# Designing a minibinder for a KfrA domain protein

The target is a KfrA N-terminal DNA-binding domain-containing protein from Vibrio. Its site combines a largely polar patch of helices and loops with a long helix bearing several leucines.

Target sequence: MNKPAVERLQDALERLLEGKPERVKATGRLTLNKINREAGLGQSYIHKFKTFINETANPTIEKYNNNLNNPTSDCLSTAPTSVEASVVDKFKADLKREENLKVKYRKERDELNARLKELESINNTLMYRVYELQGELSFSVHEMKDKGLNE

Starting binder, 92 residues: SPIVDRYVERLIEVAEEYAGTGDDEGKMRALGRVFNAFIRELKNMGYSMLEIVEFLMEMLMEIARKGYIELLKDISYMTKDFIEDYLDEQNQ

The predicted pose of the binder on its target:
Amino acid sequence: MNKPAVERLQDALERLLEGKPERVKATGRLTLNKINREAGLGQSYIHKFKTFINETANPTIEKYNNNLNNPTSDCLSTAPTSVEASVVDKFKADLKREENLKVKYRKERDELNARLKELESINNTLMYRVYELQGELSFSVHEMKDKGLNE
Amino acid sequence: SPIVDRYVERLIEVAEEYAGTGDDEGKMRALGRVFNAFIRELKNMGYSMLEIVEFLMEMLMEIARKGYIELLKDISYMTKDFIEDYLDEQNQ
Repeated sequence: MNKPAVERLQDALERLLEGKPERVKATGRLTLNKINREAGLGQSYIHKFKTFINETANPTIEKYNNNLNNPTSDCLSTAPTSVEASVVDKFKADLKREENLKVKYRKERDELNARLKELESINNTLMYRVYELQGELSFSVHEMKDKGLNE
Repeated sequence: SPIVDRYVERLIEVAEEYAGTGDDEGKMRALGRVFNAFIRELKNMGYSMLEIVEFLMEMLMEIARKGYIELLKDISYMTKDFIEDYLDEQNQ
């Protein structure tokens, strides 16, 4: 019952790779959060395990998701040679609807990706700022004790 | 905003409750419940996904302003995971 979290993460990853997850959808892209949820861990707990992420999860995620994104078919080059007019009209309506949905989701996607980049930048900036502030606080306390400086 | 202030205080209460316990998994579960309640309340108020993310960014800034750095890291990863899950669902 009380397996180490890293073992639960490894087991979860293996189930996902086999296409037999127990807690999440079997389809779609593989992500760190999907592995975390499949392992049954606390929300976003996987991010505490940097060695697992860097050495196991990220390489596996990249490989898995590349295989999902590498169909050999070129749908843009496929054109019907002979189609009735009513079928063509249906395809045109379907394509128009899909184009409108793509435009809406592309704008939203681009804005959300910008926020993801901000989150990465904030985390990096915070690590440097915490280090700098801890040094500044220690220095200020030391100076106050040595010289009796007031704020 | 008042809803952000309320949920920041709830997150801080969880972080303080688990301080020194060594129960990091339990902490992340409790933080997750508060985080998800925040999002659910915003959805119930009719906010769009982009607006919800902006509320989340405001929450992160308030946590940072209060100096709760480990809490900030935890909630920023939850925010990242939330956005990535949404984007993956749109690609279905």

All structures and binding outcomes here are computed predictions, not measurements. Each round makes substitutions in the working design, the best binder so far.

## Round 1

Would you expect Asp24Glu/Glu54Asp/Lys80Met/Asn91Leu to destabilise the complex? No, it is likely stabilised, and all four enter the working design.

In binder helix 4, Met80 gives up lysine's salt bridge to target Glu120 but lies against Leu116, Leu119 and Glu120, plausibly suiting this greasy surface. Binder Glu24 gains a bridge to target Lys48, Asp54 keeps one to target Arg115, and Leu91 grazes target Arg29. No single substitution can take the credit.

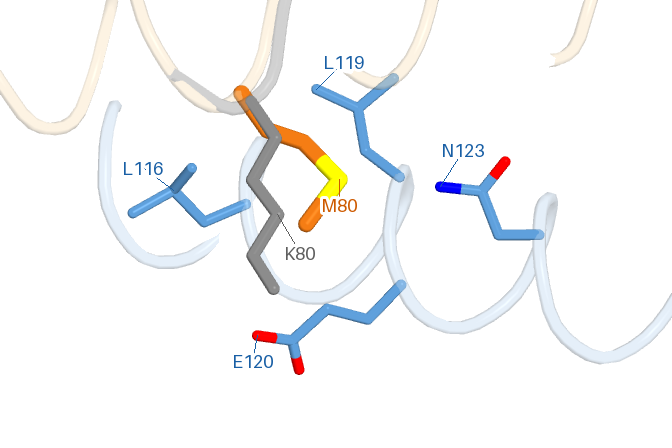
Lys80Met, with the old side chain gray, the new one orange, and target Leu116, Leu119, Glu120 and Asn123 blue. The close-ups each come from a single predicted structure, whose polar contacts are dashed; only those that persist from model to model count as bonds in the text.

## Round 2

If you tried Glu25Ser/Asn36Asp, what would you anticipate for binding? A predicted decline.

In binder helix 2, Ser25 loses glutamate's salt bridge to target Arg8 and its contact with Leu41, which a new hydrogen bond to the target Gly42 backbone may not repay. Binder Asp36 still bonds to target Gln43.

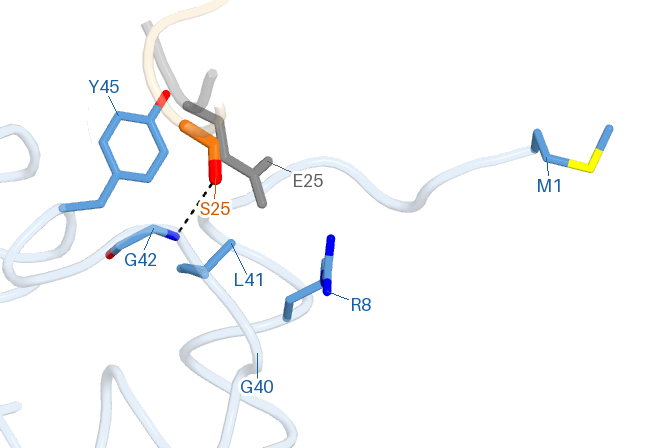
Glu25Ser beside target Arg8, Leu41, Gly42 and Tyr45.

## Round 3

Is Leu72Ala/Leu87Ile a gain-of-affinity pair? Yes, predicted affinity improves, and both are carried forward.

These helix 4 positions keep their target partners: Leu126 for Ala72, and Arg109 and Leu112 for Ile87. Binder Tyr77 gains a hydrogen bond to target Asn123, which binder Met80 now also touches, so the helix may settle more favorably.

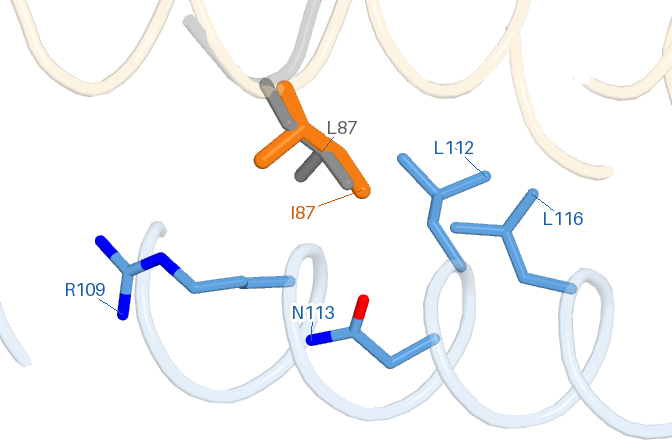
Leu87Ile beside target Arg109, Leu112, Asn113 and Leu116.

## Round 4

Should Met28Glu/Ile69Phe destabilise the complex? Yes, it is likely destabilised.

Binder Glu28 adds a salt bridge to target Lys48, while Phe69 exchanges target Val130 for Arg129, and binder Glu25 slips off target Leu41. The new bridge apparently cannot offset the altered packing.

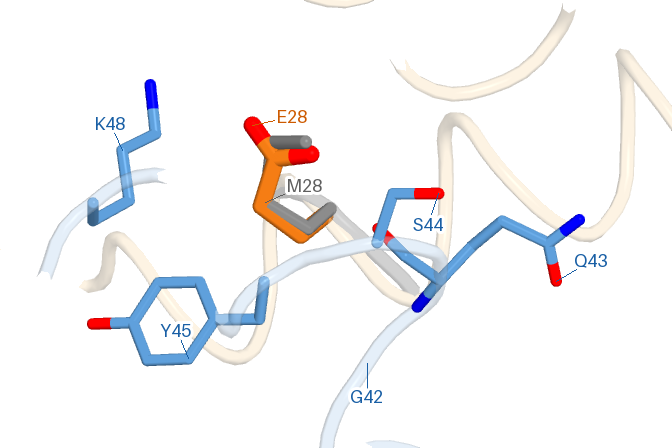
Met28Glu beside target Gly42, Tyr45 and Lys48.

## Round 5

What would you anticipate from Met28Arg/Asp54Glu? A large decline in predicted binding.

Replacing neutral methionine, binder Arg28 finds backbone hydrogen bonds but brings positive charge near target Lys48. Binder position 54 bridges to target Arg115 with either acid, so the arginine is the likelier cause.

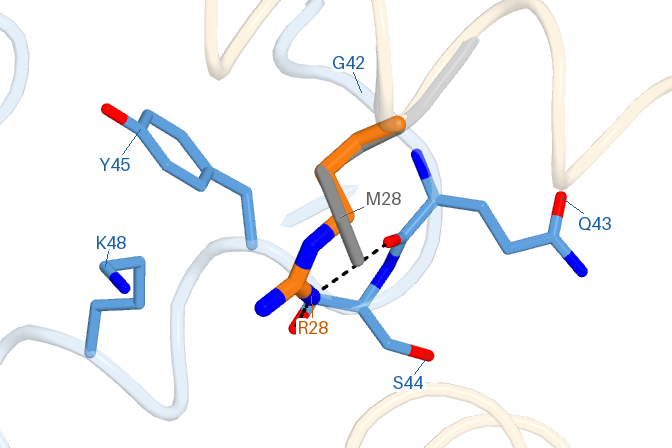
Met28Arg beside target Gln43, Ser44, Tyr45 and Lys48.

## Round 6

Does Leu50Tyr/Asp74Leu raise affinity? No, predicted affinity falls sharply.

In binder helix 3, Tyr50 keeps leucine's partners and adds a hydrogen bond to target Glu111. However, binder position 74 loses its salt bridge to target Lys48, and binder Tyr86 its hydrogen bond to target Glu108. Those losses may dominate.

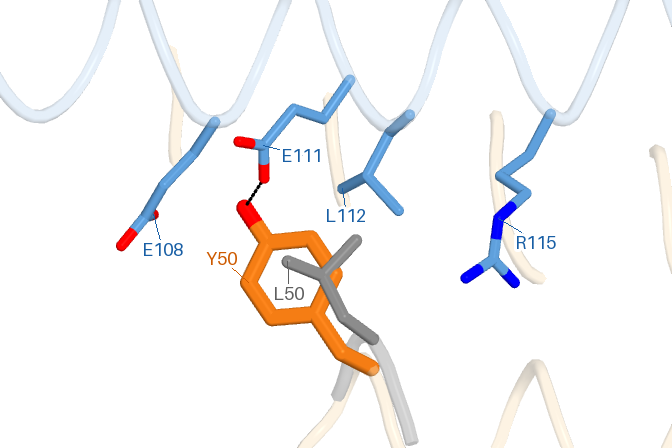
Leu50Tyr beside target Glu108, Glu111 and Leu112.

## Round 7

Would you expect Glu25Arg/Ala72Ser to destabilise the complex? Yes, it is predicted to be far less stable.

Binder Arg25 faces target Arg8, replacing a salt bridge with probable repulsion, and binder Glu24 and Met28 both lose target Tyr45. Polar Ser72 only brushes target Leu126, where alanine sits against it.

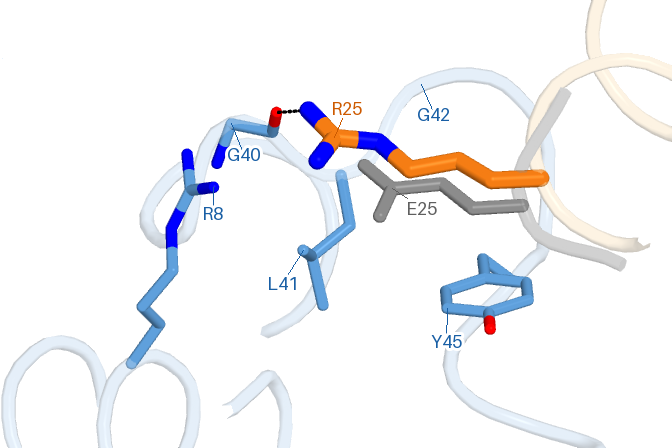
Glu25Arg beside target Arg8, Gly40, Leu41 and Tyr45.

## Round 8

If you tried Glu25Gln/Arg29Asn, how would binding respond? It is predicted to decline.

Binder Gln25 preserves contact with target Leu41 and Tyr45 but lacks the bridge to Arg8, again suggesting that the charge matters. Binder position 29 may contribute too, since its hydrogen bond moves from the backbone of target Gly40 to that of Gln43.

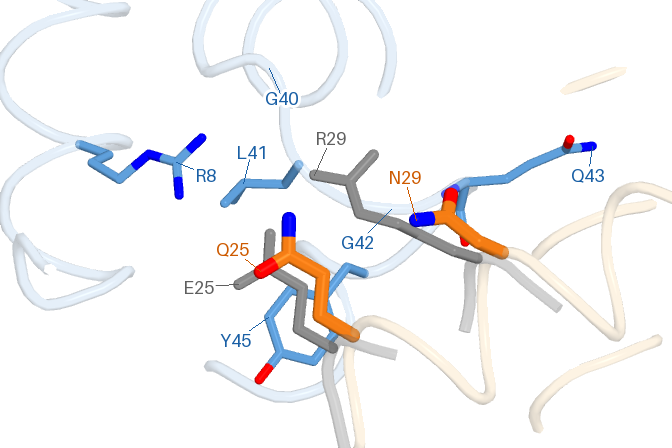
Glu25Gln/Arg29Asn beside target Arg8, Gly40, Leu41, Gln43 and Tyr45.

## Round 9

Is Arg29Ala/Lys73Leu a gain-of-affinity pair? No, predicted affinity is about unchanged, and the working design stays.

Binder Ala29 removes a like charge near target Arg8, along with the bond to Gly40. Binder Leu73 keeps target Met127 and adds Leu126, but binder Ile69 loses target Leu126 and Val130. Gains and losses may cancel.

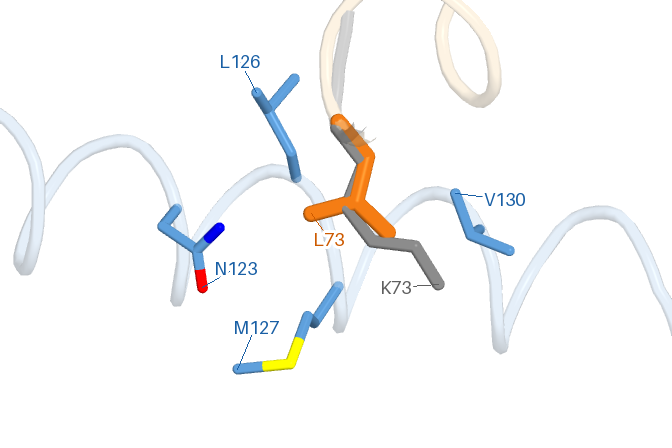
Lys73Leu beside target Leu126, Met127 and Val130.

## Round 10

Would Asn36Ser/Asp88Ser destabilise the complex? Yes, it likely would.

Binder Ser36 seems too short to keep asparagine's hydrogen bond to target Gln43, while Ser88 still touches target Arg29 but offers no complementary charge. Either change could be responsible.

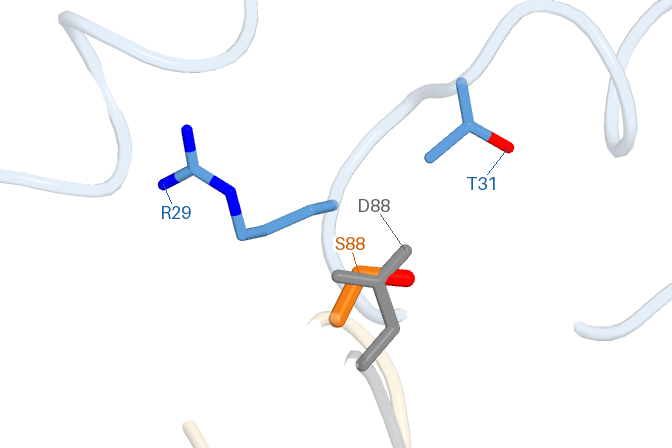
Asp88Ser beside target Arg29 and Thr31.

## Round 11

What outcome would you anticipate for Ala64His/Tyr86Phe? Weaker predicted binding.

Binder His64 meets target Leu126 more fully than alanine does, though binder Ile69 loses that contact. Phe86 still rests on target Glu108 and Leu112 but lacks the hydroxyl that bonds to Glu108, a plausible cost.

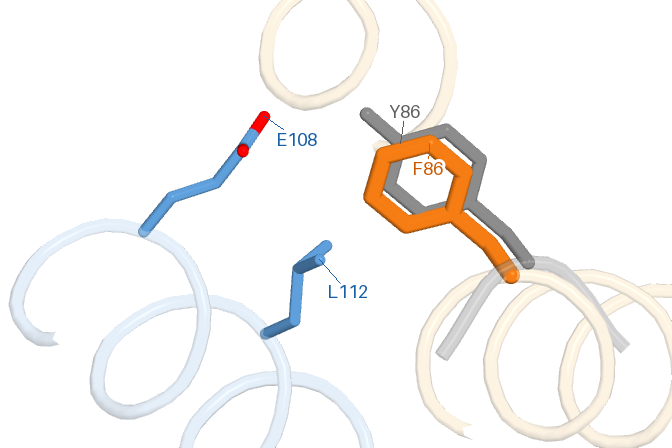
Tyr86Phe beside target Glu108 and Leu112.

## Round 12

Does Glu24Lys/Asp88Phe bring a gain in affinity? No, it greatly reduces predicted affinity.

Binder Glu24 and Asp88 touch target Tyr45 and Arg29 respectively, whereas neither replacement holds a lasting contact. Removing two acids probably suits this region poorly, given its many basic residues.

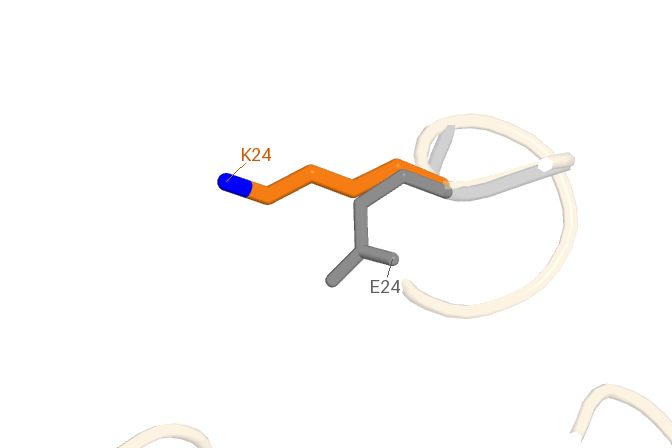
Glu24Lys, with the old binder laid onto the new pose and no target residue near enough to draw.

## Round 13

Would you expect Glu70Trp/Ser76Val to destabilise the complex? No, stability likely stays about the same, and neither is kept.

Binder Trp70 touches target Val130, just as glutamate does. Val76 trades serine's hydrogen bond to target Asn123 for packing against Leu119 and Asn123, while binder Lys73 picks up a bond to that asparagine, perhaps compensating.

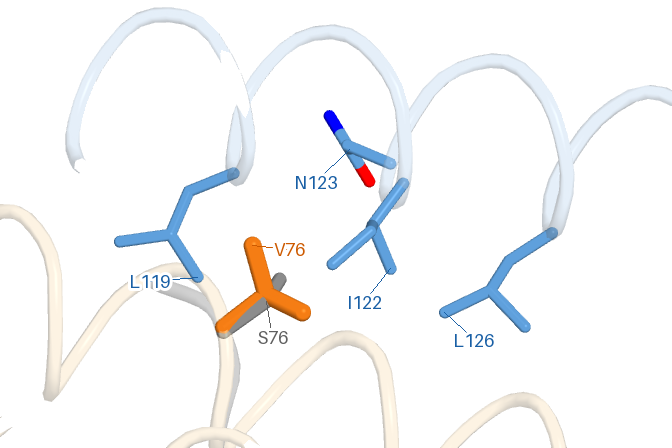
Ser76Val beside target Leu119, Ile122, Asn123 and Leu126.

## Round 14

If you tried Leu50Met/Gln90Asn, what would you anticipate? Essentially no change in predicted binding, so the working design stands.

Binder Met50 retains target Glu111 and Leu112 and reaches Arg115, which binder Met57 loses. Binder position 90 goes from no lasting contact to skimming target Tyr105. Both substitutions are chemically conservative.

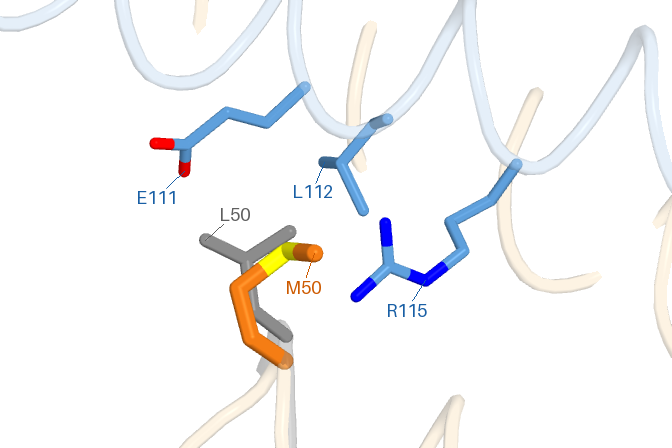
Leu50Met beside target Glu111, Leu112 and Arg115.

## Round 15

Is Leu50Asp/Lys73Ile a gain-of-affinity pair? Yes, predicted affinity improves, and both join the working design.

Binder Ile73 adds target Leu126 to lysine's contact with Met127, a sensible hydrophobic match, though leucine makes the same contacts in round 9 without a net gain. Binder Asp50 loses its packing and sits near the like charge of target Glu111. The contacts do not fully explain this result.

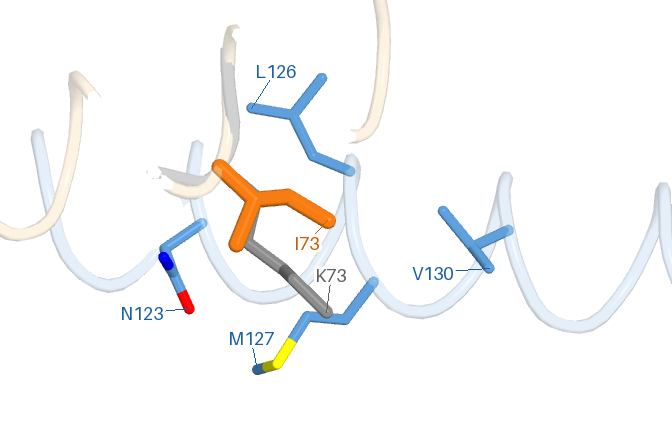
Lys73Ile beside target Leu126, Met127 and Val130.

## Round 16

Should Ser76Thr/Ile83Pro/Asp85Ala/Leu91Phe destabilise the complex? Yes, the predicted loss of stability is large.

Pro83 keeps its contacts, but proline probably strains binder helix 4. Ala85 forfeits a hydrogen bond to target Asn33 and a salt bridge to Arg37, and Thr76 loses the bond to target Asn123. In the binder's tail, Leu91 by now lies against target Tyr105, Glu108 and Arg109; phenylalanine shifts to Leu101, Lys102 and Tyr105. These effects cannot be separated.

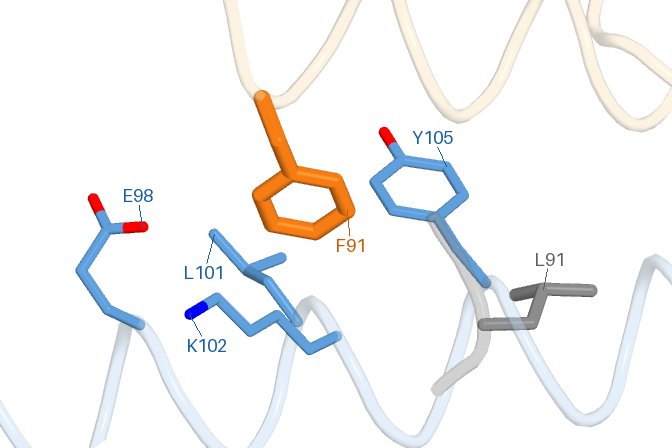
Leu91Phe beside target Leu101, Lys102 and Tyr105, with the old binder laid onto the new pose.

## Round 17

What would you anticipate from Met57Gln/Ile73Glu/Thr79Val/Met80Lys? A predicted decline in binding.

Binder Lys80 regains its bridge to target Glu120 but leaves Leu119 and Asn123, and Glu73 loses target Leu126. Gln57 swaps contact with target Glu118 for a hydrogen bond to Arg115, while Val79 keeps target Leu119. Polar bonds seem a poor exchange for packing along this stretch.

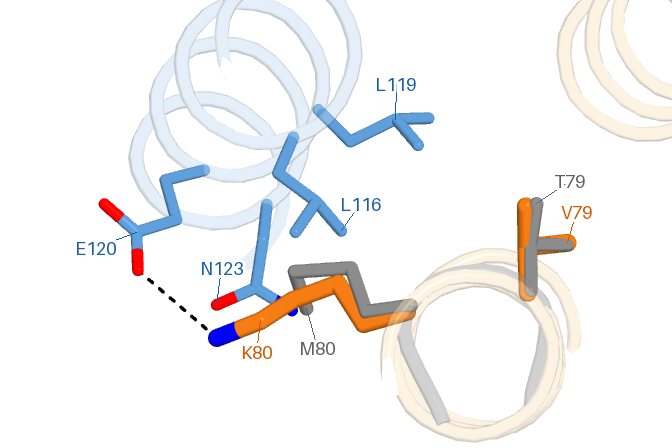
Thr79Val/Met80Lys beside target Leu116, Leu119, Glu120 and Asn123.

## What this target wants

The best design is the one from round 15, predicted to bind far better than the start. It carries Asp24Glu/Leu50Asp/Glu54Asp/Leu72Ala/Lys73Ile/Lys80Met/Leu87Ile/Asn91Leu.

Final sequence: SPIVDRYVERLIEVAEEYAGTGDEEGKMRALGRVFNAFIRELKNMGYSMDEIVDFLMEMLMEIARKGYIELAIDISYMTMDFIEDYIDEQLQ

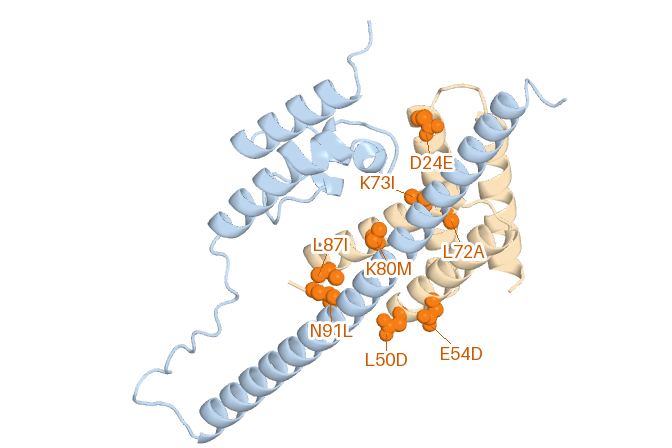
The final complex, with the target pale blue, the binder pale orange, and side chains that differ from the start as orange spheres.

Because substitutions always come in groups, preferences at single positions are inferences. Along the target's long helix, the predictions favor nonpolar binder side chains at 57, 69, 73, 80, 83 and 87, with a small alanine at 72 and a tyrosine at 86 to bond with target Glu108. Binder position 50 tolerates varied chemistry.

At the polar patch, they favor binder acids: Glu25 for target Arg8, Asp74 for target Lys48, Asp85 for target Arg37 and Asp88 for target Arg29. They also favor binder Glu24 and uncharged Met28 against target Tyr45, and binder Asn36 reaching target Gln43. They disfavor removing or reversing those acids, charging position 28, trading hydrophobic contacts at 57, 73 and 80 for polar ones, and placing proline within helix 4.